The target, glycerol dehydratase from Geosporobacter (possibly one domain of it): MAINAKITKPHINVFYHKGSIIAESFNHVIWGIEEEGIPYVIEGKQEETALELACLGAESSNLGVGIGIGKDGLLILHYNKLQKDHPLFRIKLKDSAETLRKIGANAARLVKGIPFKAI

The starting design, a 67-residue minibinder: PSPEERKEWMRSLLQALLKIFIEENGLSEKDVKKAEKFLEKMEKTLGKDPDKQIEEFIKFMDKIKNQ

Predicted starting complex, target first:
């Protein structure tokens, strides 16, 4: 068994503002990713805005895909081949469970190269 | 994915990108039509060079934003 190996499998990053966002609040996003079958990592961060978190997530993802959930409950899906001021999708955590699930699915579909669900 | 699937993916991606750009910048109907026409011109070659086509579309949108 590998010891001290940090195994970084290609994955989507889901970064949220630690302290104001509870991970359970975006469970439907995660379930959307899982339904499409792409690996993901969830991590609480110090950054406050959805855009910063999504960009950081996309930049540090080998798949180039990041979801950021900001202090104010804004959620952004970003693709690292886009410029940082050009997010791909933006929703709010208070949006419907269906909308949350769709954006998670779309993060995975971005990786898979298949058309997005309408949001 | 097939060539048709890549084309559909690219169309879906650029349409999503345009939708949020329109919303963020409050584009006029005239500017929306300009962007839609630009996408129509890209349709013939869509998916052949995704990275270049993404870059070209973003540059076009930024040009609209800065007019």
């Amino acid at each position: 068994m590998a010891i001290n190996a940090k195994i970084t499998k290609p994955h989507i990053n889901v970064f949220y503002h630690k302290g104001s966002i509870i991970a359970e609040s975006f469970n439907h996003v995660i379930w959307g990713i899982e339904e499409e079958g792409i690996p993901y990592v969830i991590e609480g961060k110090q950054e406050e805005t959805a855009l910063e978190l999504a960009c950081l997530g996309a930049e540090s993802s080998n798949l180039g895909v990041g979801i950021g959930i900001g202090k104010d409950g804004l959620l952004i899906l970003h693709y690292n081949k886009l410029q940082k001021d050009h997010p791909l999708f933006r929703i709010k955590l208070k949006d419907s469970a269906e909308t949350l699930r769709k954006i998670g699915a779309n993060a995975a579909r971005l990786v898979k190269g298949i058309p997005f669900k309408a949001i | 994915p097939s060539p048709e699937e890549r084309k559909e993916w690219m169309r879906s991606l650029l349409q999503a990108l345009l939708k949020i750009f329109i919303e963020e910048n409050g584009l006029s109907e005239k500017d929306v039509k300009k962007a839609e026409k630009f996408l129509e011109k890209m349709e013939k070659t869509l998916g052949k060079d995704p990275d270049k086509q993404i870059e070209e579309f973003i540059k076009f949108m930024d040009k609209i934003k800065n007019q």

The site ran across the target's strand and loop residues from Tyr79 to Arg90, and from helical Leu110 into the loop ending at Ile119. The binder laid its first helix across both stretches, while its third helix met the target's Lys81 to His86. Every structure and binding effect described here, however plausible, was computed rather than measured.

## Position 21

The first variant swapped phenylalanine 21 to histidine in the binder's first helix, where the phenyl ring lay against the target's His86. Predicted affinity fell relative to the starting design. His21 made no lasting contact, suggesting that a smaller, more polar ring filled this spot less well.

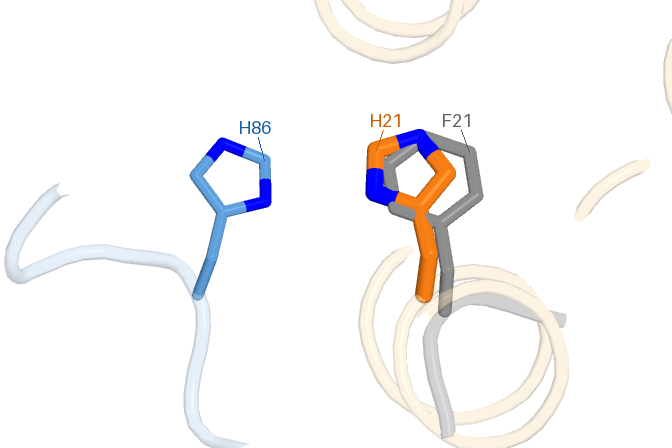
Phenylalanine 21 to histidine beside the target's His86, with the old side chain gray, the new one orange and target residues blue. These views use one predicted model apiece and draw its polar contacts as dashes; the description keeps to bonds found in a majority of the models.

## Position 24

Glutamate 24 to isoleucine replaced a first-helix residue that rested on the target's Arg90 and formed a salt bridge with it. The short version: likely better binding. Ile24 settled against the target's Pro87, and covering that nonpolar ring may have been worth more than an exposed charge pair. The swap was kept.

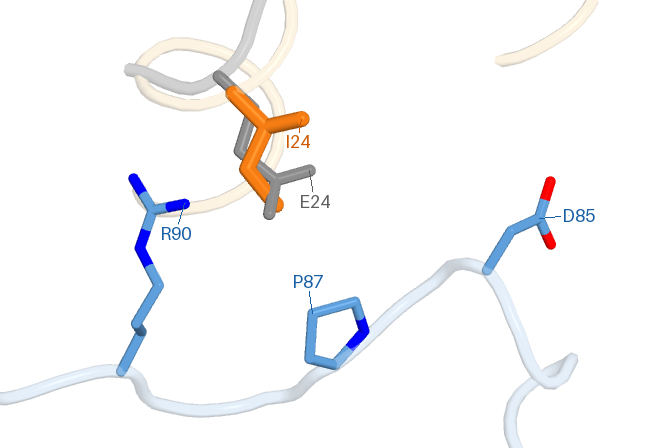
Glutamate 24 to isoleucine, with the target's Asp85, Pro87 and Arg90.

## Position 13

Leucine 13 to lysine changed a first-helix residue nestled against the target's Leu88 and Phe116. This variant was predicted to bind far worse than the best design so far. No reliable binding arrangement emerged, plausibly because burying a charge among hydrophobic side chains is costly.

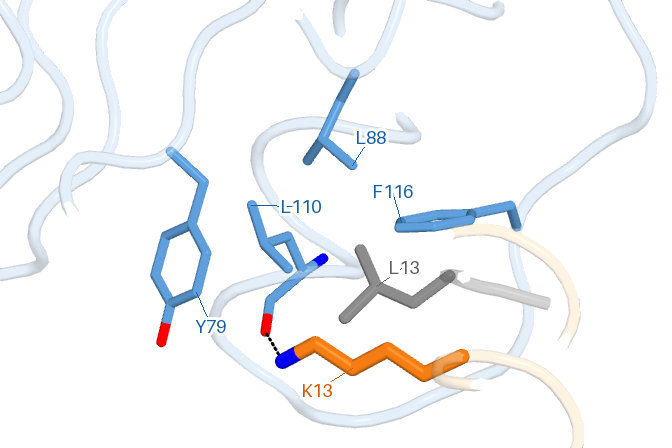
Leucine 13 to lysine, with the target's Tyr79, Leu88, Leu110 and Phe116.

## Position 54

In the third helix, isoleucine 54 to methionine altered a residue that only grazed the target's Tyr79, Lys81 and Leu82. The swap was a setback for predicted binding. Met54 made fuller contact with Tyr79 and Lys81, so the contacts did not explain the loss.

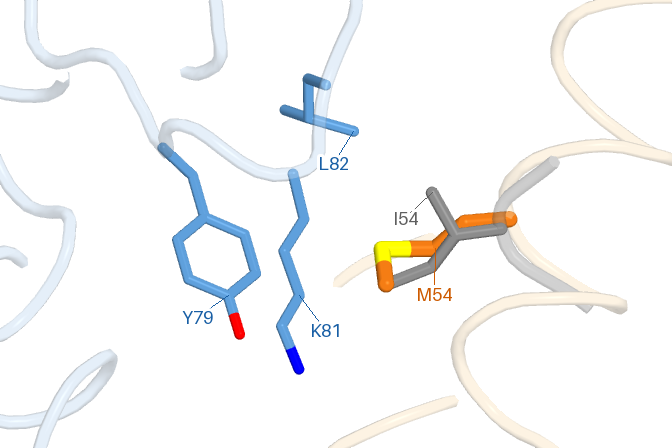
Isoleucine 54 to methionine, with the target's Tyr79, Lys81 and Leu82.

## Position 23

Glutamate 23 to arginine reversed a first-helix charge that just brushed the target's Arg90. Computed affinity fell sharply. Arg23 hydrogen-bonded to the backbone of Arg90 but brought two positive charges together, and their repulsion probably outweighed the bond.

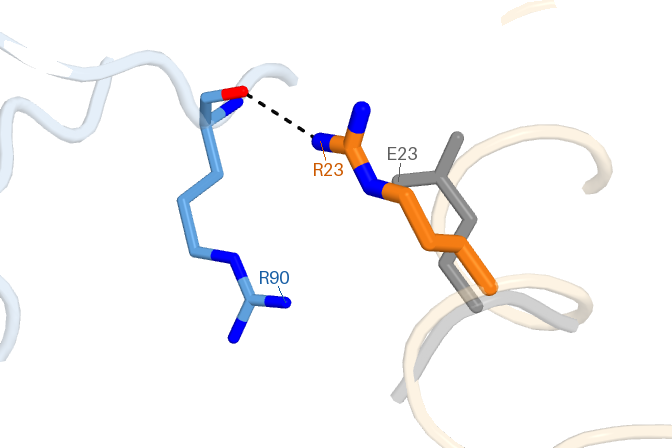
Glutamate 23 to arginine beside the target's Arg90.

## Position 16

Alanine 16 to tryptophan enlarged a first-helix residue tucked against the target's Leu88, Phe89 and Phe116. The predicted result was much worse binding. The complex could not be modelled with confidence, which suggested that a space suited to a methyl group had no room for an indole.

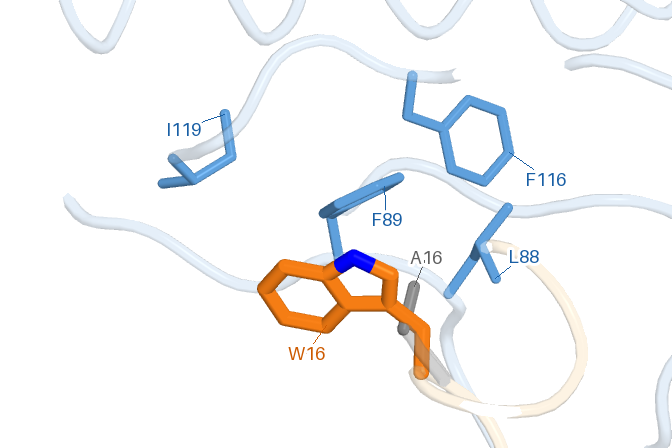
Alanine 16 to tryptophan, with the target's Leu88, Phe89, Phe116 and Ile119.

## Position 51

Aspartate 51 to valine replaced a third-helix residue that touched the target's Lys81 and made a salt bridge to it. This variant was expected to bind worse. Val51 still leaned on the lysine but could not pair with its charge, the likely cause.

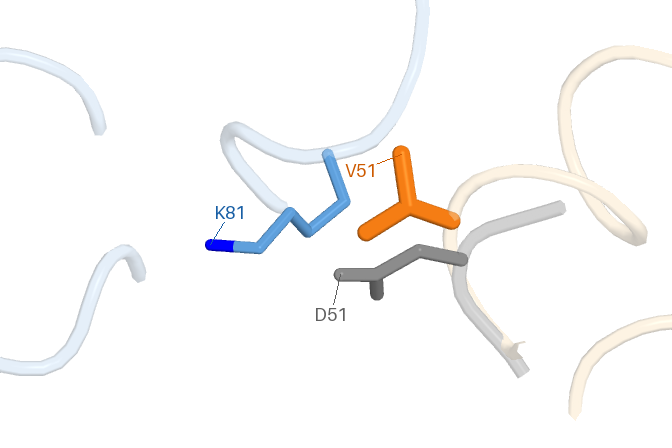
Aspartate 51 to valine beside the target's Lys81.

## Position 21 again

Phenylalanine 21 to alanine removed the binder's ring from beside the target's His86. It was a large setback for predicted binding. Ala21 had no steady partner, and the binder's Ile20 lost contact with the target's Leu88 and Phe89. Since histidine had cost less, ring bulk appeared to matter, perhaps by supporting neighboring contacts too.

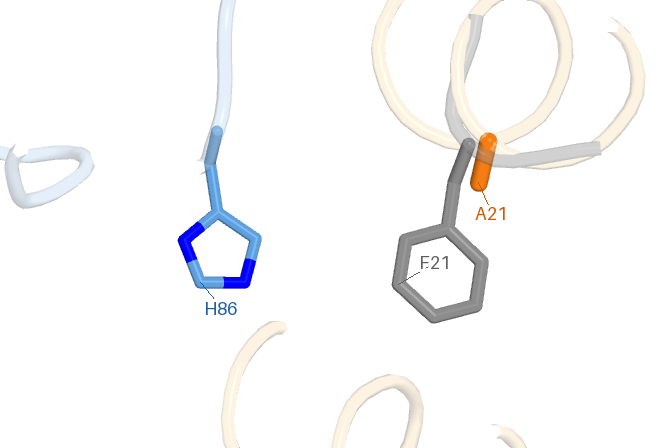
Phenylalanine 21 to alanine beside the target's His86.

## Position 51 again

Aspartate 51 to glutamine put a neutral, polar group in place of the binder's salt-bridge partner for the target's Lys81. Predicted affinity dropped below that of the best design so far. Like valine, glutamine kept the contact but lost the bridge, pointing to the negative charge as the useful feature.

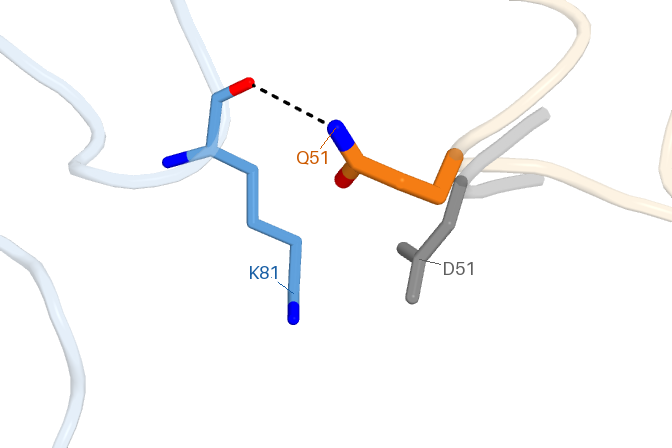
Aspartate 51 to glutamine beside the target's Lys81.

## Position 20

Isoleucine 20 to threonine changed a first-helix residue lying along the target's Pro87, Leu88, Phe89 and Arg90. In short, binding was predicted to improve. Thr20 held the first three contacts and added a hydrogen bond to the backbone of Leu88. The binder's Ile24 now reached Arg90, though its Lys19 lost a hydrogen bond to the target's Ile119 backbone. Threonine probably suited this strand by offering both a hydroxyl and a methyl group, and it was carried forward.

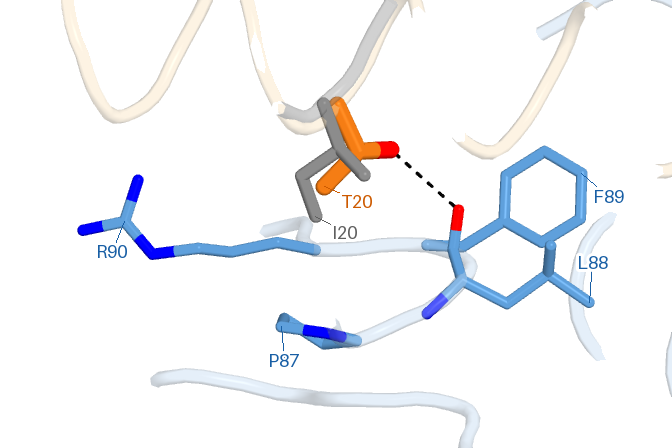
Isoleucine 20 to threonine, with the target's Pro87, Leu88, Phe89 and Arg90.

## Position 20 again

Threonine 20 to serine removed that methyl from a residue touching the target's Pro87, Leu88 and Phe89. The variant bound worse in the prediction. Ser20 lost the packing, and its hydrogen bond moved from the backbone of Leu88 to that of Pro87. The methyl apparently filled space and helped aim the hydroxyl.

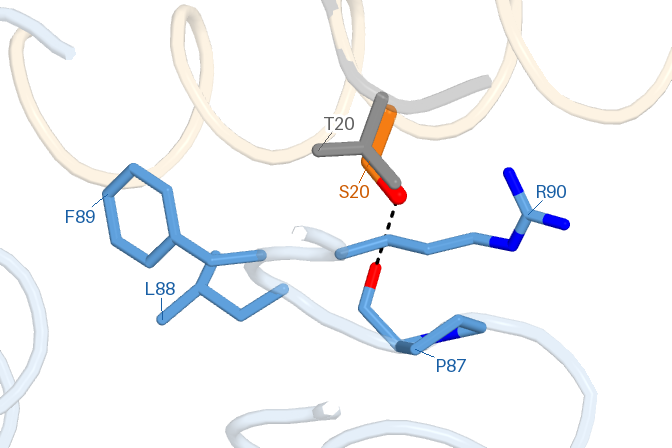
Threonine 20 to serine, with the target's Pro87, Leu88, Phe89 and Arg90.

## Position 54 again

Isoleucine 54 to glutamate put a charge where the binder made only glancing contact with the target's Lys81 and Leu82. The swap set predicted binding back. Glu54 touched Leu82 without forming a salt bridge to Lys81, while the binder's Leu17 slipped off the target's Leu82 and His86. As methionine had also lost ground, the branched isoleucine may have helped hold the binder's helices in place.

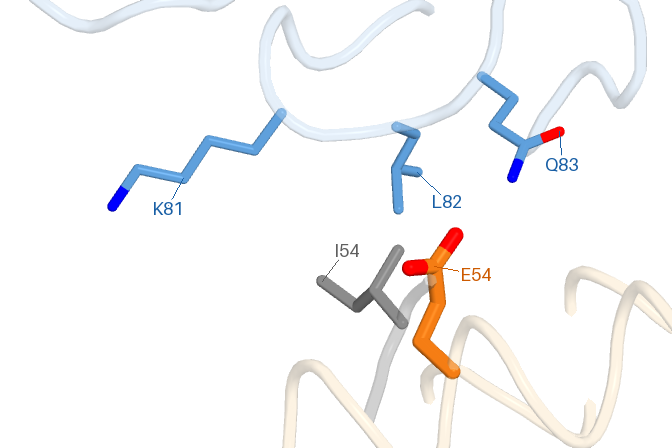
Isoleucine 54 to glutamate, with the target's Lys81, Leu82 and Gln83.

## Position 62

Aspartate 62 to alanine shortened a third-helix side chain that hydrogen-bonded to the target's His86. Modelled affinity fell. Ala62 made no stable contact, so the missing bond was the simplest explanation.

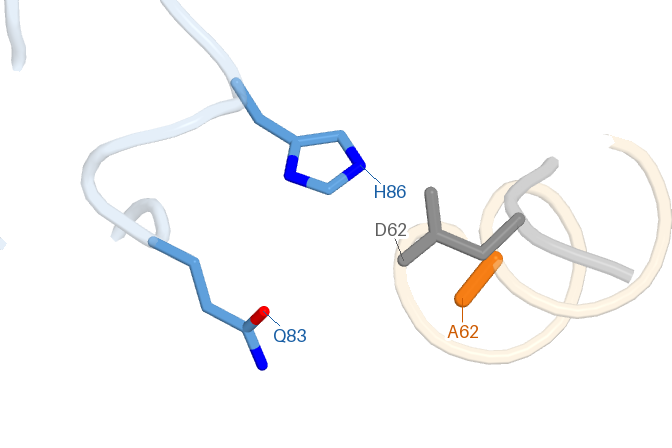
Aspartate 62 to alanine, with the target's Gln83 and His86.

## Position 58

Isoleucine 58 to tyrosine enlarged a third-helix residue seated on the target's Leu82, Gln83 and His86. The upshot was likely worse binding. Tyr58 kept all three contacts and hydrogen-bonded to the backbone of Gln83, but packing was reshuffled elsewhere: the binder's Leu17 left the target's His86, and its Thr20 left the target's Phe89. The bigger ring may have nudged the binder out of its fit.

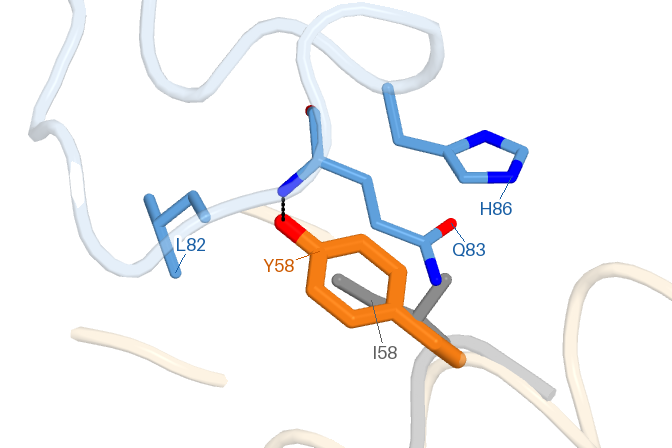
Isoleucine 58 to tyrosine, with the target's Leu82, Gln83 and His86.

## Positions 1, 9 and 35

This variant combined proline 1 to lysine, tryptophan 9 to phenylalanine and alanine 35 to isoleucine. The binder's Pro1, in the opening loop, and Ala35, in the second helix, had no steady target contact. Its first-helix Trp9 lay against the target's Tyr79, Leu110, Gly113 and Ile114.

The variant was predicted to bind better, and all three swaps were kept. Lys1 touched the target's Gly113 and hydrogen-bonded to the backbone of its Lys112. Phe9 traded Tyr79 for the target's Phe116, while Ile35 stayed clear of the interface. The smaller ring may have fitted the hydrophobic patch better, but no single swap could be credited.

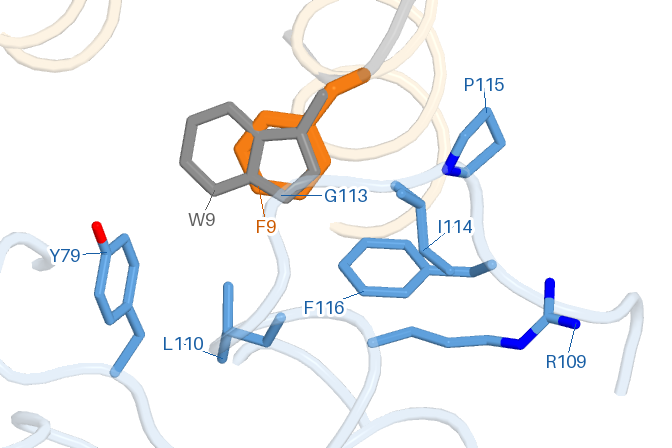
Tryptophan 9 to phenylalanine, with target residues including Tyr79, Leu110, Gly113, Ile114 and Phe116.

## Position 1

Lysine 1 to serine replaced the binder residue that met the target's Lys112 backbone and Gly113. The change was about neutral for predicted binding. Ser1 lost both contacts, suggesting that they had contributed little, as is common at a flexible chain end. The best design so far retained Lys1.

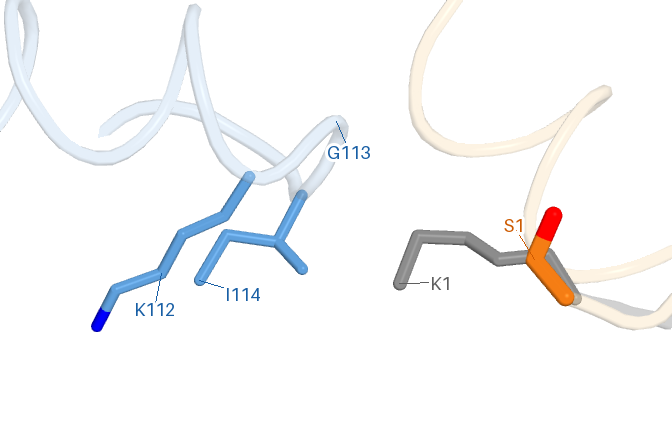
Lysine 1 to serine, with the target's Lys112, Gly113 and Ile114.

## Position 40

Glutamate 40 to aspartate shortened a second-helix residue with no steady target contact. Predicted affinity stayed about level. Asp40 likewise made no contact and preserved the charge, which probably explained the indifference. The swap was not kept.

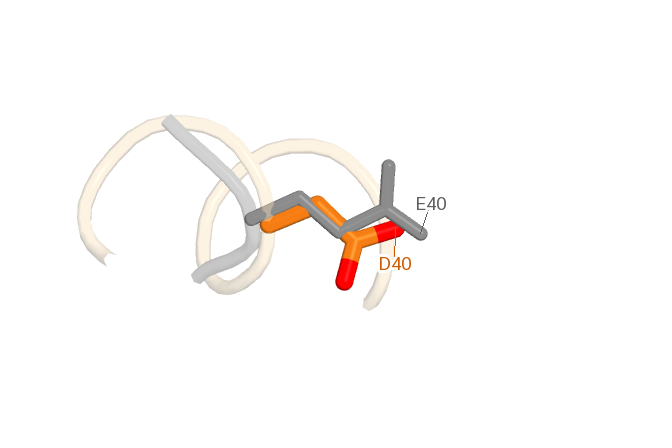
Glutamate 40 to aspartate, with no target residue close enough to be drawn.

## What the predictions favored

The best design overall: KSPEERKEFMRSLLQALLKTFIEINGLSEKDVKKIEKFLEKMEKTLGKDPDKQIEEFIKFMDKIKNQ

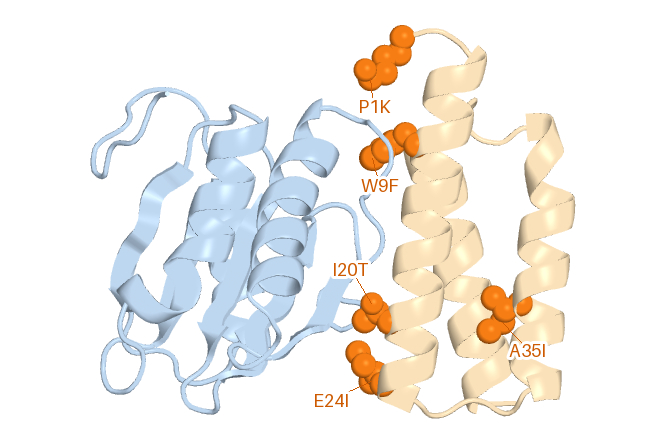
The final complex, with the target pale blue, the binder pale orange and side chains that differ from the start as orange spheres.

This design carried Lys1, Phe9, Thr20, Ile24 and Ile35. It was predicted to bind far better than the start, with a confidently modelled interface.

The predictions favored a closely fitted first helix over the target's hydrophobic patch around Leu88, Phe89, Leu110 and Phe116. On the binder, that meant an aromatic ring at 9, a nonpolar leucine at 13 and a small side chain at 16. Further along, threonine at 20 supplied both packing and a backbone hydrogen bond, phenylalanine at 21 covered the target's His86, and isoleucine at 24 covered its Pro87. The third helix did best with isoleucines at 54 and 58, a negative charge at 51 for the target's Lys81, and a hydrogen-bonding aspartate at 62 for its His86.

Above all, the predictions argued against charge at binder position 13, bulk at 16, loss of the ring at 21, and a positive charge at 23 beside the target's Arg90. Added contacts alone did not ensure better predicted binding, and this target appeared to favor side chains that matched the local space and charge.